User: The target is large ribosomal subunit protein uL22 from Syntrophus aciditrophicus.

Target sequence: MEAKATAKYIRISPQKARLVVDLIRGKKVDDAREILNYSRKRSGQIVGKVLKSAFANAVQNPNIDEKILFVKEIFVDQGPSMKRWRARAQGRAASIKKRMSHITVILDEK

Starting nanobody, numbered sequentially along the chain: DVQLQESGGGLVQAGGSLRLSCAASGSSIRRYTVGWWRQAPGKEREFVARIGSYDIIVLADSVKGRFTISIDSAENTLALQMNRLKPEDTAVYYCFAQNGVDYWGQGTQVTVSS

Predicted complex (target, then binder):
Amino acid sequence: MEAKATAKYIRISPQKARLVVDLIRGKKVDDAREILNYSRKRSGQIVGKVLKSAFANAVQNPNIDEKILFVKEIFVDQGPSMKRWRARAQGRAASIKKRMSHITVILDEK
Amino acid sequence: DVQLQESGGGLVQAGGSLRLSCAASGSSIRRYTVGWWRQAPGKEREFVARIGSYDIIVLADSVKGRFTISIDSAENTLALQMNRLKPEDTAVYYCFAQNGVDYWGQGTQVTVSS
Repeated sequence: MEAKATAKYIRISPQKARLVVDLIRGKKVDDAREILNYSRKRSGQIVGKVLKSAFANAVQNPNIDEKILFVKEIFVDQGPSMKRWRARAQGRAASIKKRMSHITVILDEK
Repeated sequence: DVQLQESGGGLVQAGGSLRLSCAASGSSIRRYTVGWWRQAPGKEREFVARIGSYDIIVLADSVKGRFTISIDSAENTLALQMNRLKPEDTAVYYCFAQNGVDYWGQGTQVTVSS
């Protein structure tokens, strides 16, 4: 039995998000939770919320042994980009590109 | 290993309340997903409630709004508060704990009279 959650349009670059998701791929949910709790990065908090959502979906089945749930798949898709303009010294504006991510977590029993 | 002992069962009038308790020994209750199942005579065991990681609570539809599950970590106990009891809640209530292996208490009888 698989349980899935996706967070879309997250204001974090895919490269930054992937650093965090790679840490927890294949881990049991409780171990992944601990890894993310020790992260001081905003990306760790975001991935933690997606993990919790997938877990909440999984445990709706009363026959699940939630202590053996693990991160079967986790991945980051690139979302839309946003352009922003920031003021620079001497009055020039510069374009900056703000990337977004879609983060998917899939849980299963061992 | 964890050992589980239920208490708090008894006879109660319809509309009344009971609070079940499950004392865990041998291990911390927080190491497990813990909860309650019940079995009425001639029926299969039926899920009632559980609490696990993230303190996420799952309740059977038949008891939502009436039953509350909680953990007292300091006392290493699990509780089930049962309100607005109905005759169909009559059953033996079993405490359970899971962590790859299932552990069960011996059960406590709850009888709800009309």

Advisor: All structures and binding outcomes here are computed, and none comes from an experiment.

User: The first mutant combines I56W in CDR2 with N99W in CDR3. Ile56 rests on the target's Phe55 and Ala56, and Asn99 on its Lys67. What's the binding outcome?

Advisor: A predicted reduction. No reliable bound structure emerges. Tryptophan may be too bulky at either site, but the effects can't be separated.

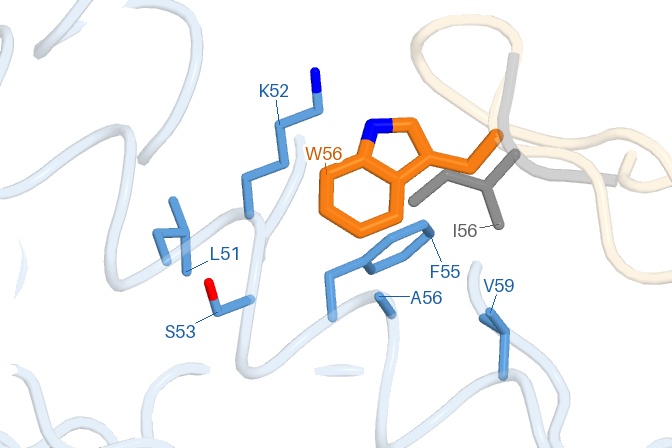
I56W near target Phe55 and Ala56, with the old side chain gray, the new one orange and target residues blue. Only one of the repeated predictions is pictured each time, with dashes for its possible hydrogen bonds; the description keeps to bonds found in a majority of the models.

User: Val58 in CDR2 touches the target's Val59. Describe the binding consequence of V58S.

Advisor: Decline, in the prediction. The placement becomes uncertain. A small polar serine probably can't replace the hydrophobic contact between the valines.

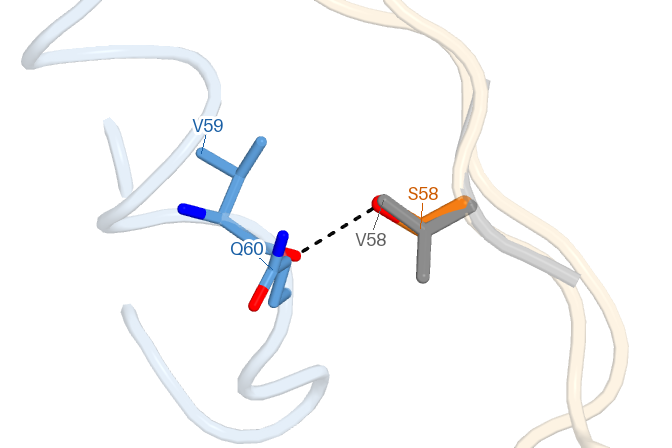
V58S beside target Val59 and Gln60.

User: Arg50 in CDR2 hydrogen-bonds to the target backbone at Val59, Asn61, Pro62 and Ile64, and forms a salt bridge with Glu66. Should R50M be avoided?

Advisor: Yes, predicted binding drops sharply, with no dependable pose. Methionine is long but uncharged and donates no side-chain hydrogen bonds, so it may cover these polar groups without satisfying them.

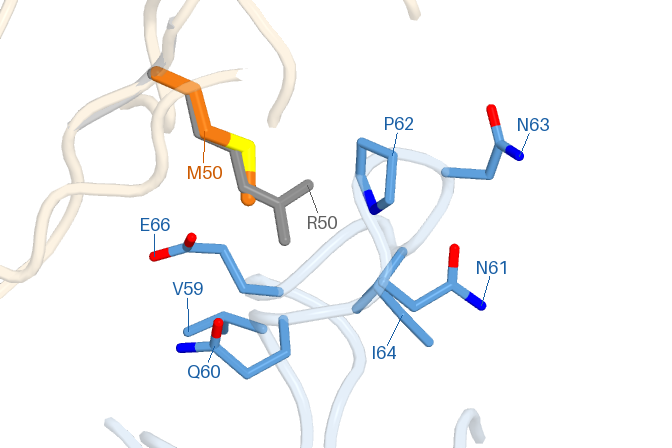
R50M overlaid on the earlier pose, near target Val59, Pro62, Ile64 and Glu66.

User: Thr33 in CDR1 hydrogen-bonds to the target's Glu66. Tyr54 in CDR2 lies against target Arg33, Lys52 and Phe55, and the backbone of Gly100 in CDR3 bonds to Asp65. What comes of T33R, Y54N and G100S together?

Advisor: A large predicted reduction. The complex can't be modelled with confidence. Losing the aromatic ring or crowding arginine beside the binder's Arg50 could each contribute.

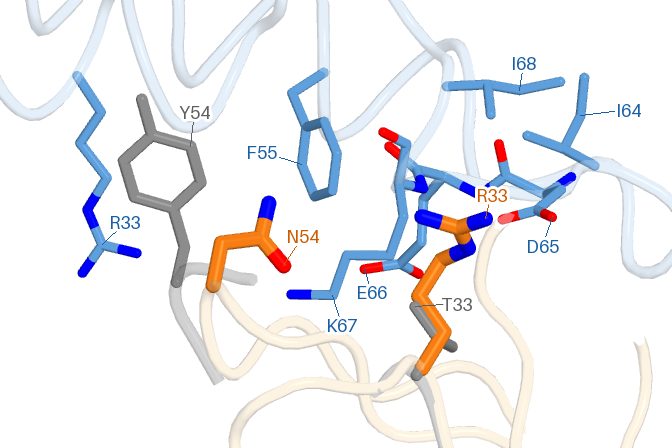
T33R and Y54N overlaid on the earlier pose, near target Arg33, Phe55 and Glu66.

User: How would you sum up T33Y, R50M and S53Y? The binder's Thr33, Arg50 and Ser53 all engage the target's Glu66, and that serine, in CDR2, also contacts Asp30 and Phe55.

Advisor: A steep predicted decline, with no trustworthy pose. R50M is already damaging alone, so this says little about either tyrosine.

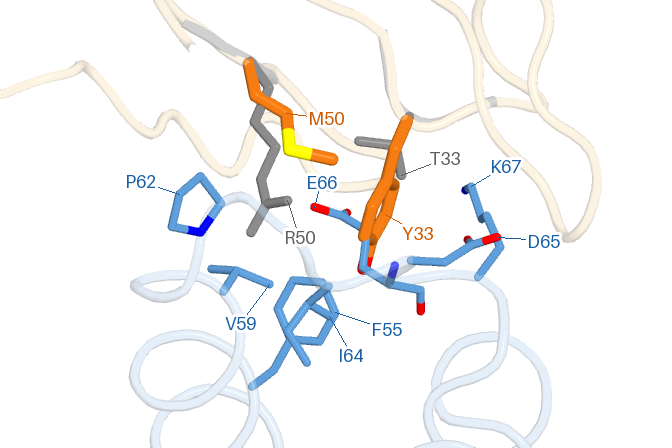
R50M and T33Y overlaid on the earlier pose, near target Val59, Pro62 and Glu66.

User: Tyr32 in CDR1 only grazes the target's Lys67. Should Y32N be avoided?

Advisor: Not necessarily; it's predicted to be neutral. Asn32 grazes Lys67 too, suggesting the ring contributes little here. The binder's Asp102 no longer sits near the like-charged target Asp65, to no evident benefit. The starting nanobody remains the best design so far.

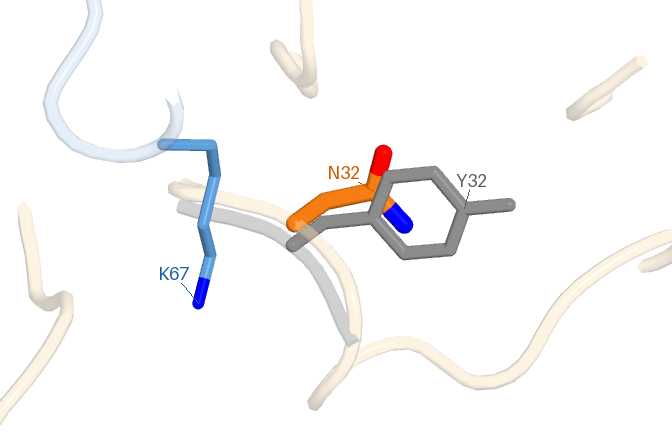
Y32N beside target Lys67.

User: What's the outcome of I56V, which shortens the side chain resting on the target's Phe55 and Ala56?

Advisor: A reduction in predicted binding. The pose is no longer well defined. This interface may have too little packing elsewhere to spare even a methyl group.

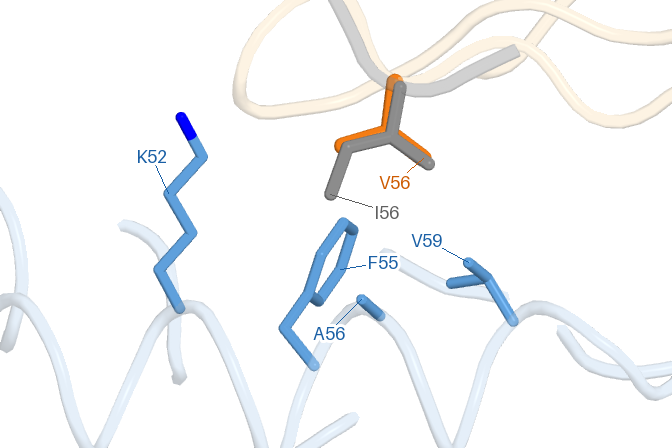
I56V near target Lys52, Phe55 and Ala56.

User: Tyr54 lies against the target's Arg33, Lys52 and Phe55. What does Y54W do?

Advisor: Improvement, as modelled. Trp54 keeps those contacts and also reaches Val29 and Leu51. Its broader ring probably covers more of this helical patch, where hydrophobic residues meet the long stems of arginine and lysine. This becomes the best design so far.

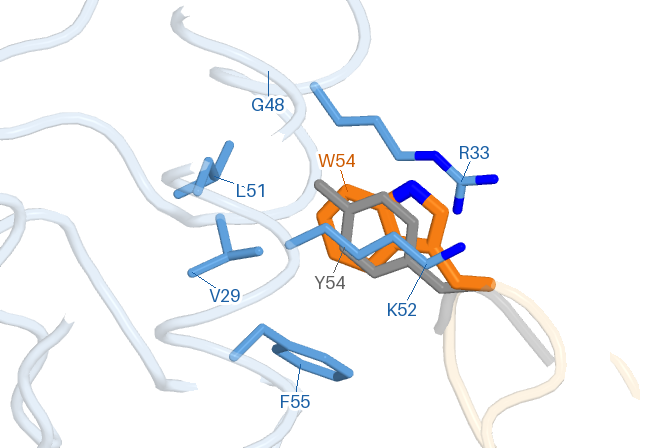
Y54W among target Val29, Arg33, Leu51, Lys52 and Phe55.

User: Thr33 touches and hydrogen-bonds to the target's Glu66. Should T33R on its own be avoided?

Advisor: In this design, yes: predicted binding falls heavily. The new arginine lies against Glu66 and bonds to the target backbone at Pro62 and Ile64, while the binder's Arg50 loses those very bonds. The arginines seem to compete for one site, bringing like charges together.

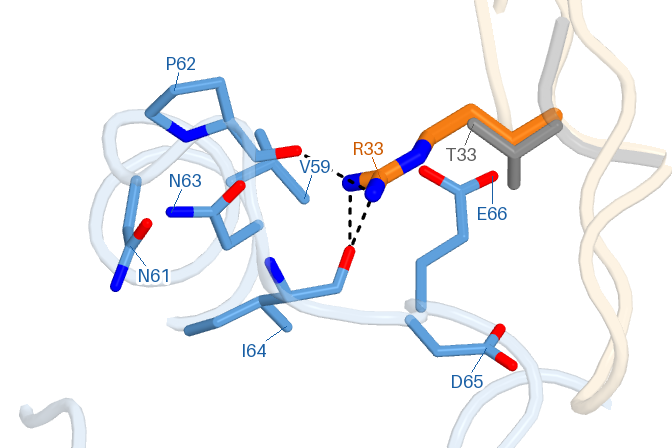
T33R near target Pro62, Ile64 and Glu66.

User: Arg31 in CDR1 skims the target's Lys67, Arg50 bonds to its backbone from Val59 to Ile64, and Gly100 makes a backbone bond to Asp65. What's the outcome of R31D, R50N and G100L?

Advisor: A predicted improvement, and all three are carried forward. Asp31 still skims Lys67, and Leu100 keeps the backbone bond. Asn50 gives up the arginine's hydrogen bonds and only brushes Pro62. The binder's Thr33 also packs less against Glu66, and its Ser53 loses the bond to Asp30. These contacts don't explain the gain, and no one substitution can take the credit.

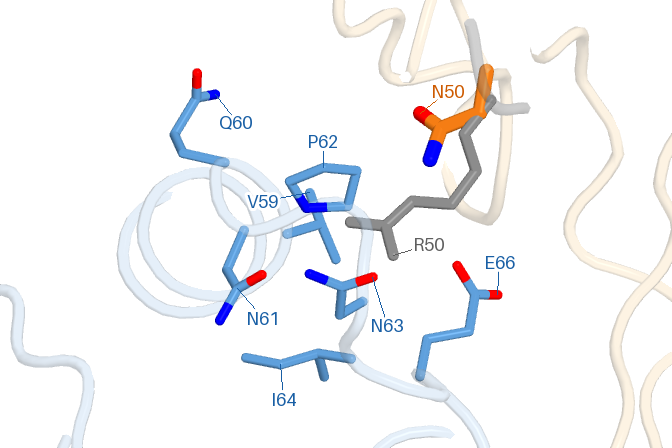
R50N near target Val59, Pro62, Ile64 and Glu66.

User: Thr33 still hydrogen-bonds to the target's Glu66. Describe the consequence of T33L briefly.

Advisor: A severe predicted decline. No convincing complex forms in the model. Leucine probably puts a nonpolar group against a carboxylate that needs a polar partner.

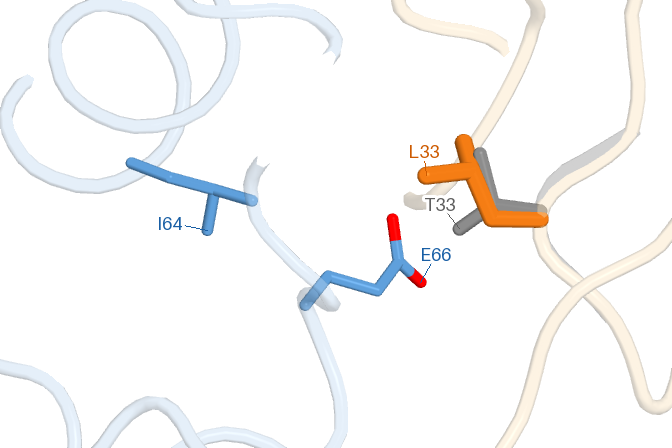
T33L overlaid on the earlier pose, beside target Ile64 and Glu66.

User: Asn99 leans on the target's Lys67, and Leu100 bonds through its backbone to Asp65. Should N99D with L100H be avoided?

Advisor: Yes, computed binding drops a long way. Asp99 makes only glancing contact with Asp65 and Lys67, and His100 skims Lys67, with the backbone bond gone. Repulsion between the aspartates might displace CDR3, though the histidine could also be responsible.

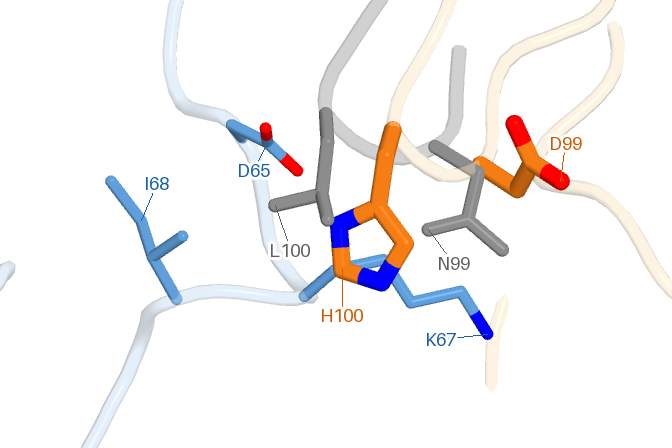
L100H and N99D near target Asp65 and Lys67.

User: Asp31 and Asn50 lightly touch the target's Lys67 and Pro62, respectively. What's the outcome of D31S with N50R?

Advisor: A predicted reduction. Ser31 stays marginal, Arg50 recovers its backbone bonds, and the binder's Thr33 packs against Glu66 again. The restored contacts don't account for the drop, so a richer hydrogen-bond network is no guarantee of a better prediction.

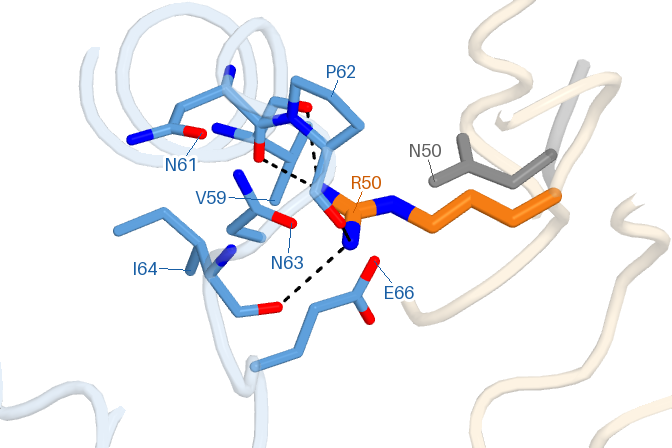
N50R near target Val59, Asn61, Pro62 and Ile64.

User: Trp54 spans the target's Val29, Arg33, Leu51, Lys52 and Phe55. How would you sum up W54F?

Advisor: A sharp predicted decline, leaving the binder's position unresolved. Phenylalanine is aromatic too, but probably too small to cover the patch as tryptophan does.

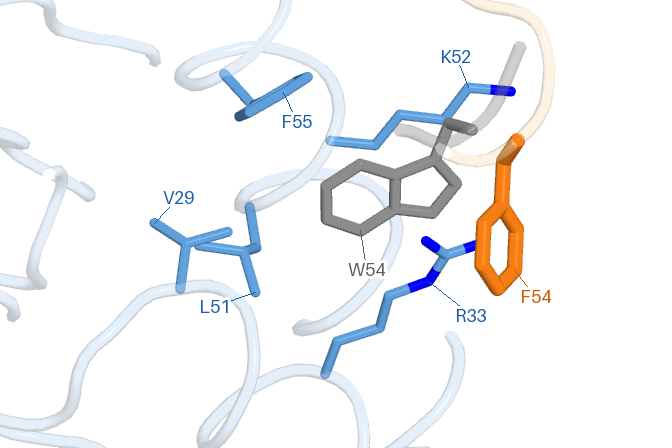
W54F overlaid on the earlier pose, among target Val29, Arg33, Leu51, Lys52 and Phe55.

User: Asp31 grazes the target's Lys67, and Ile56 now touches Lys52 as well as Phe55 and Ala56. Should D31E with I56V be avoided?

Advisor: Not necessarily; predicted binding is about the same, and neither is kept. Glu31 remains peripheral, while Val56 holds Phe55 and Ala56 but loses Lys52. Valine is costly in the starting nanobody, so perhaps Trp54 now provides enough support, or Glu31 compensates.

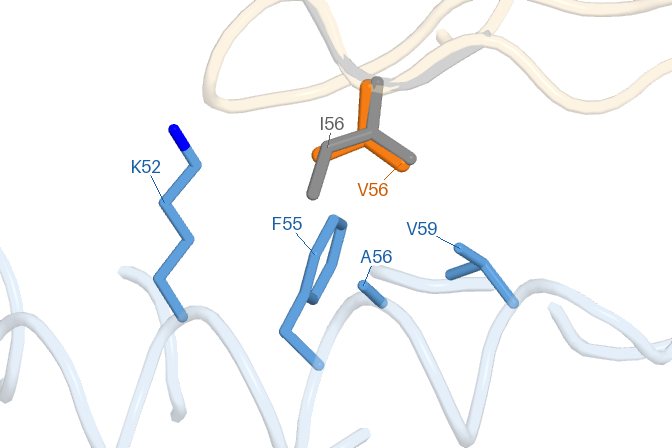
I56V near target Lys52, Phe55 and Ala56.

User: What's the outcome of I56F, at that same contact with the target's Lys52, Phe55 and Ala56?

Advisor: A large predicted reduction, with no reliable pose. A rigid ring is likely too big to sit this close to the helix.

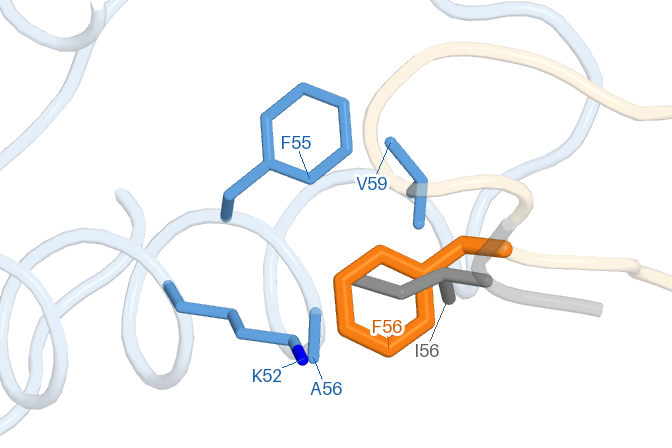
I56F near target Lys52, Phe55, Ala56 and Val59.

User: And in brief, I56K, replacing the same isoleucine?

Advisor: A steep predicted decline. The docking is again uncertain. Lysine would bring a charge onto a largely hydrophobic surface, next to the target's own Lys52.

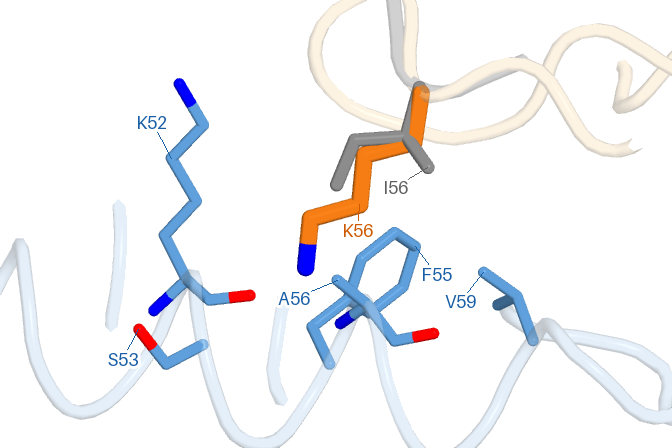
I56K overlaid on the earlier pose, near target Lys52, Phe55 and Ala56.

User: Asp31 skims the target's Lys67, and Thr33 hydrogen-bonds to Glu66. Should D31I with T33R be avoided?

Advisor: No, the pair boosts predicted binding and is carried forward. Ile31 makes no lasting contact. The binder's Arg33 bonds to the target backbone at Val59, Asn61, Pro62 and Ile64, and lies against Val59, Pro62 and Glu66. Its neighbour Tyr32 gains contacts with Asp30, Glu66 and Lys67, while Asn99 and Leu100 lose their hold on Lys67 and Asp65.

With asparagine at binder position 50, the new arginine probably has the site to itself, which would explain the contrast with T33R alone. A contribution from Ile31 can't be excluded.

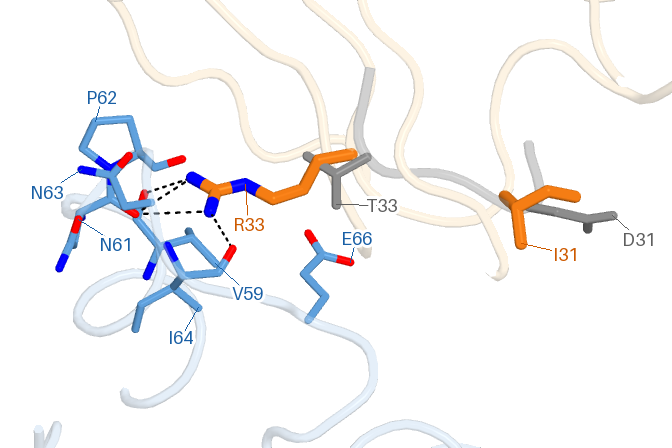
T33R and D31I, with target Val59, Asn61, Pro62, Ile64 and Glu66.

User: Gln98 in CDR3 rests on the target's Asp65 and hydrogen-bonds to the backbone of Glu66. What's the outcome of Q98R?

Advisor: A predicted improvement, so it is kept. Arg98 bonds to the backbone of Asn63 and lies along Asn63 and Asp65. The binder's Arg33 gains a salt bridge to Glu66, Ile56 and Asn99 regain Lys52 and Lys67, and Tyr32 loses its recent contacts. A longer, positive side chain plausibly suits this acidic stretch.

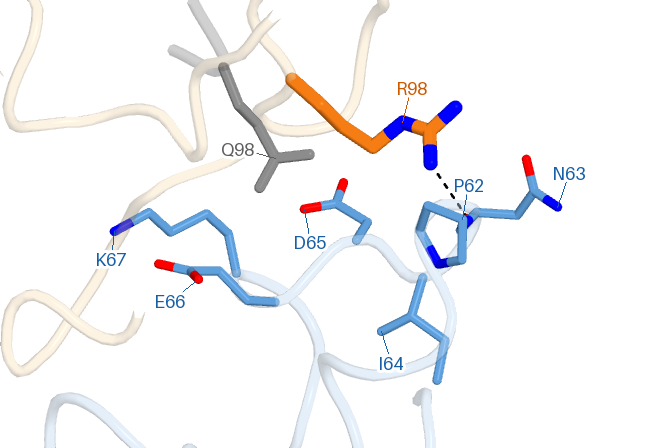
Q98R near target Asn63, Asp65 and Glu66.

User: Which design is best overall?

Advisor: The one carrying R31I, T33R, R50N, Y54W, Q98R and G100L. It has a confidently modelled interface and is predicted to bind far better than the start.

Its sequence: DVQLQESGGGLVQAGGSLRLSCAASGSSIRIYRVGWWRQAPGKEREFVANIGSWDIIVLADSVKGRFTISIDSAENTLALQMNRLKPEDTAVYYCFARNLVDYWGQGTQVTVSS

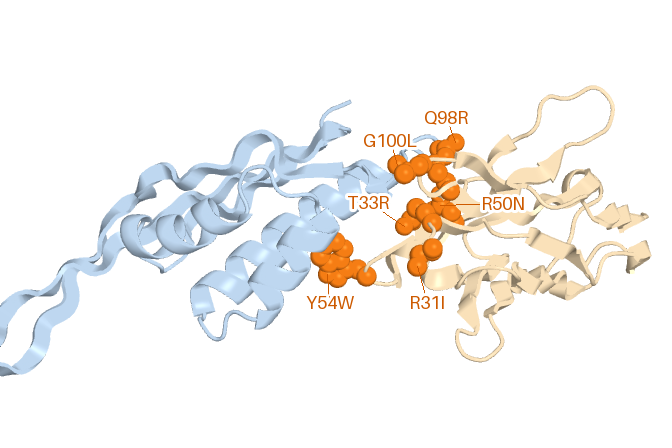
The final complex, with the target pale blue, the binder pale orange and the substituted side chains as orange spheres.

User: What does this target want from a binder?

Advisor: On the target's helical face, the predictions favor hydrophobic packing from CDR2. Binder position 54 does best with tryptophan, reaching from target Val29 to Phe55. Position 56 suits a compact branched residue such as isoleucine, and Val58 covers target Val59. The binder's Ser53 touches Phe55 and hydrogen-bonds to Glu66, while framework Trp37 and Phe47 rest against Pro62.

Around the target's loop from Pro62 to Asp65 and the adjoining Glu66, they favor well-spaced positive charges: binder Arg33 paired with Glu66, a small polar Asn50 leaving it room, and Arg98 along Asn63 and Asp65. Asn99 against Lys67 and the backbone bond from Leu100 to Asp65 complete the interface. Binder positions 31 and 32 appear peripheral.

They disfavor arginines at both binder positions 33 and 50, leucine at 33, methionine at 50, a smaller ring at 54, an aromatic or lysine at 56, serine at 58, and Asp99 combined with His100.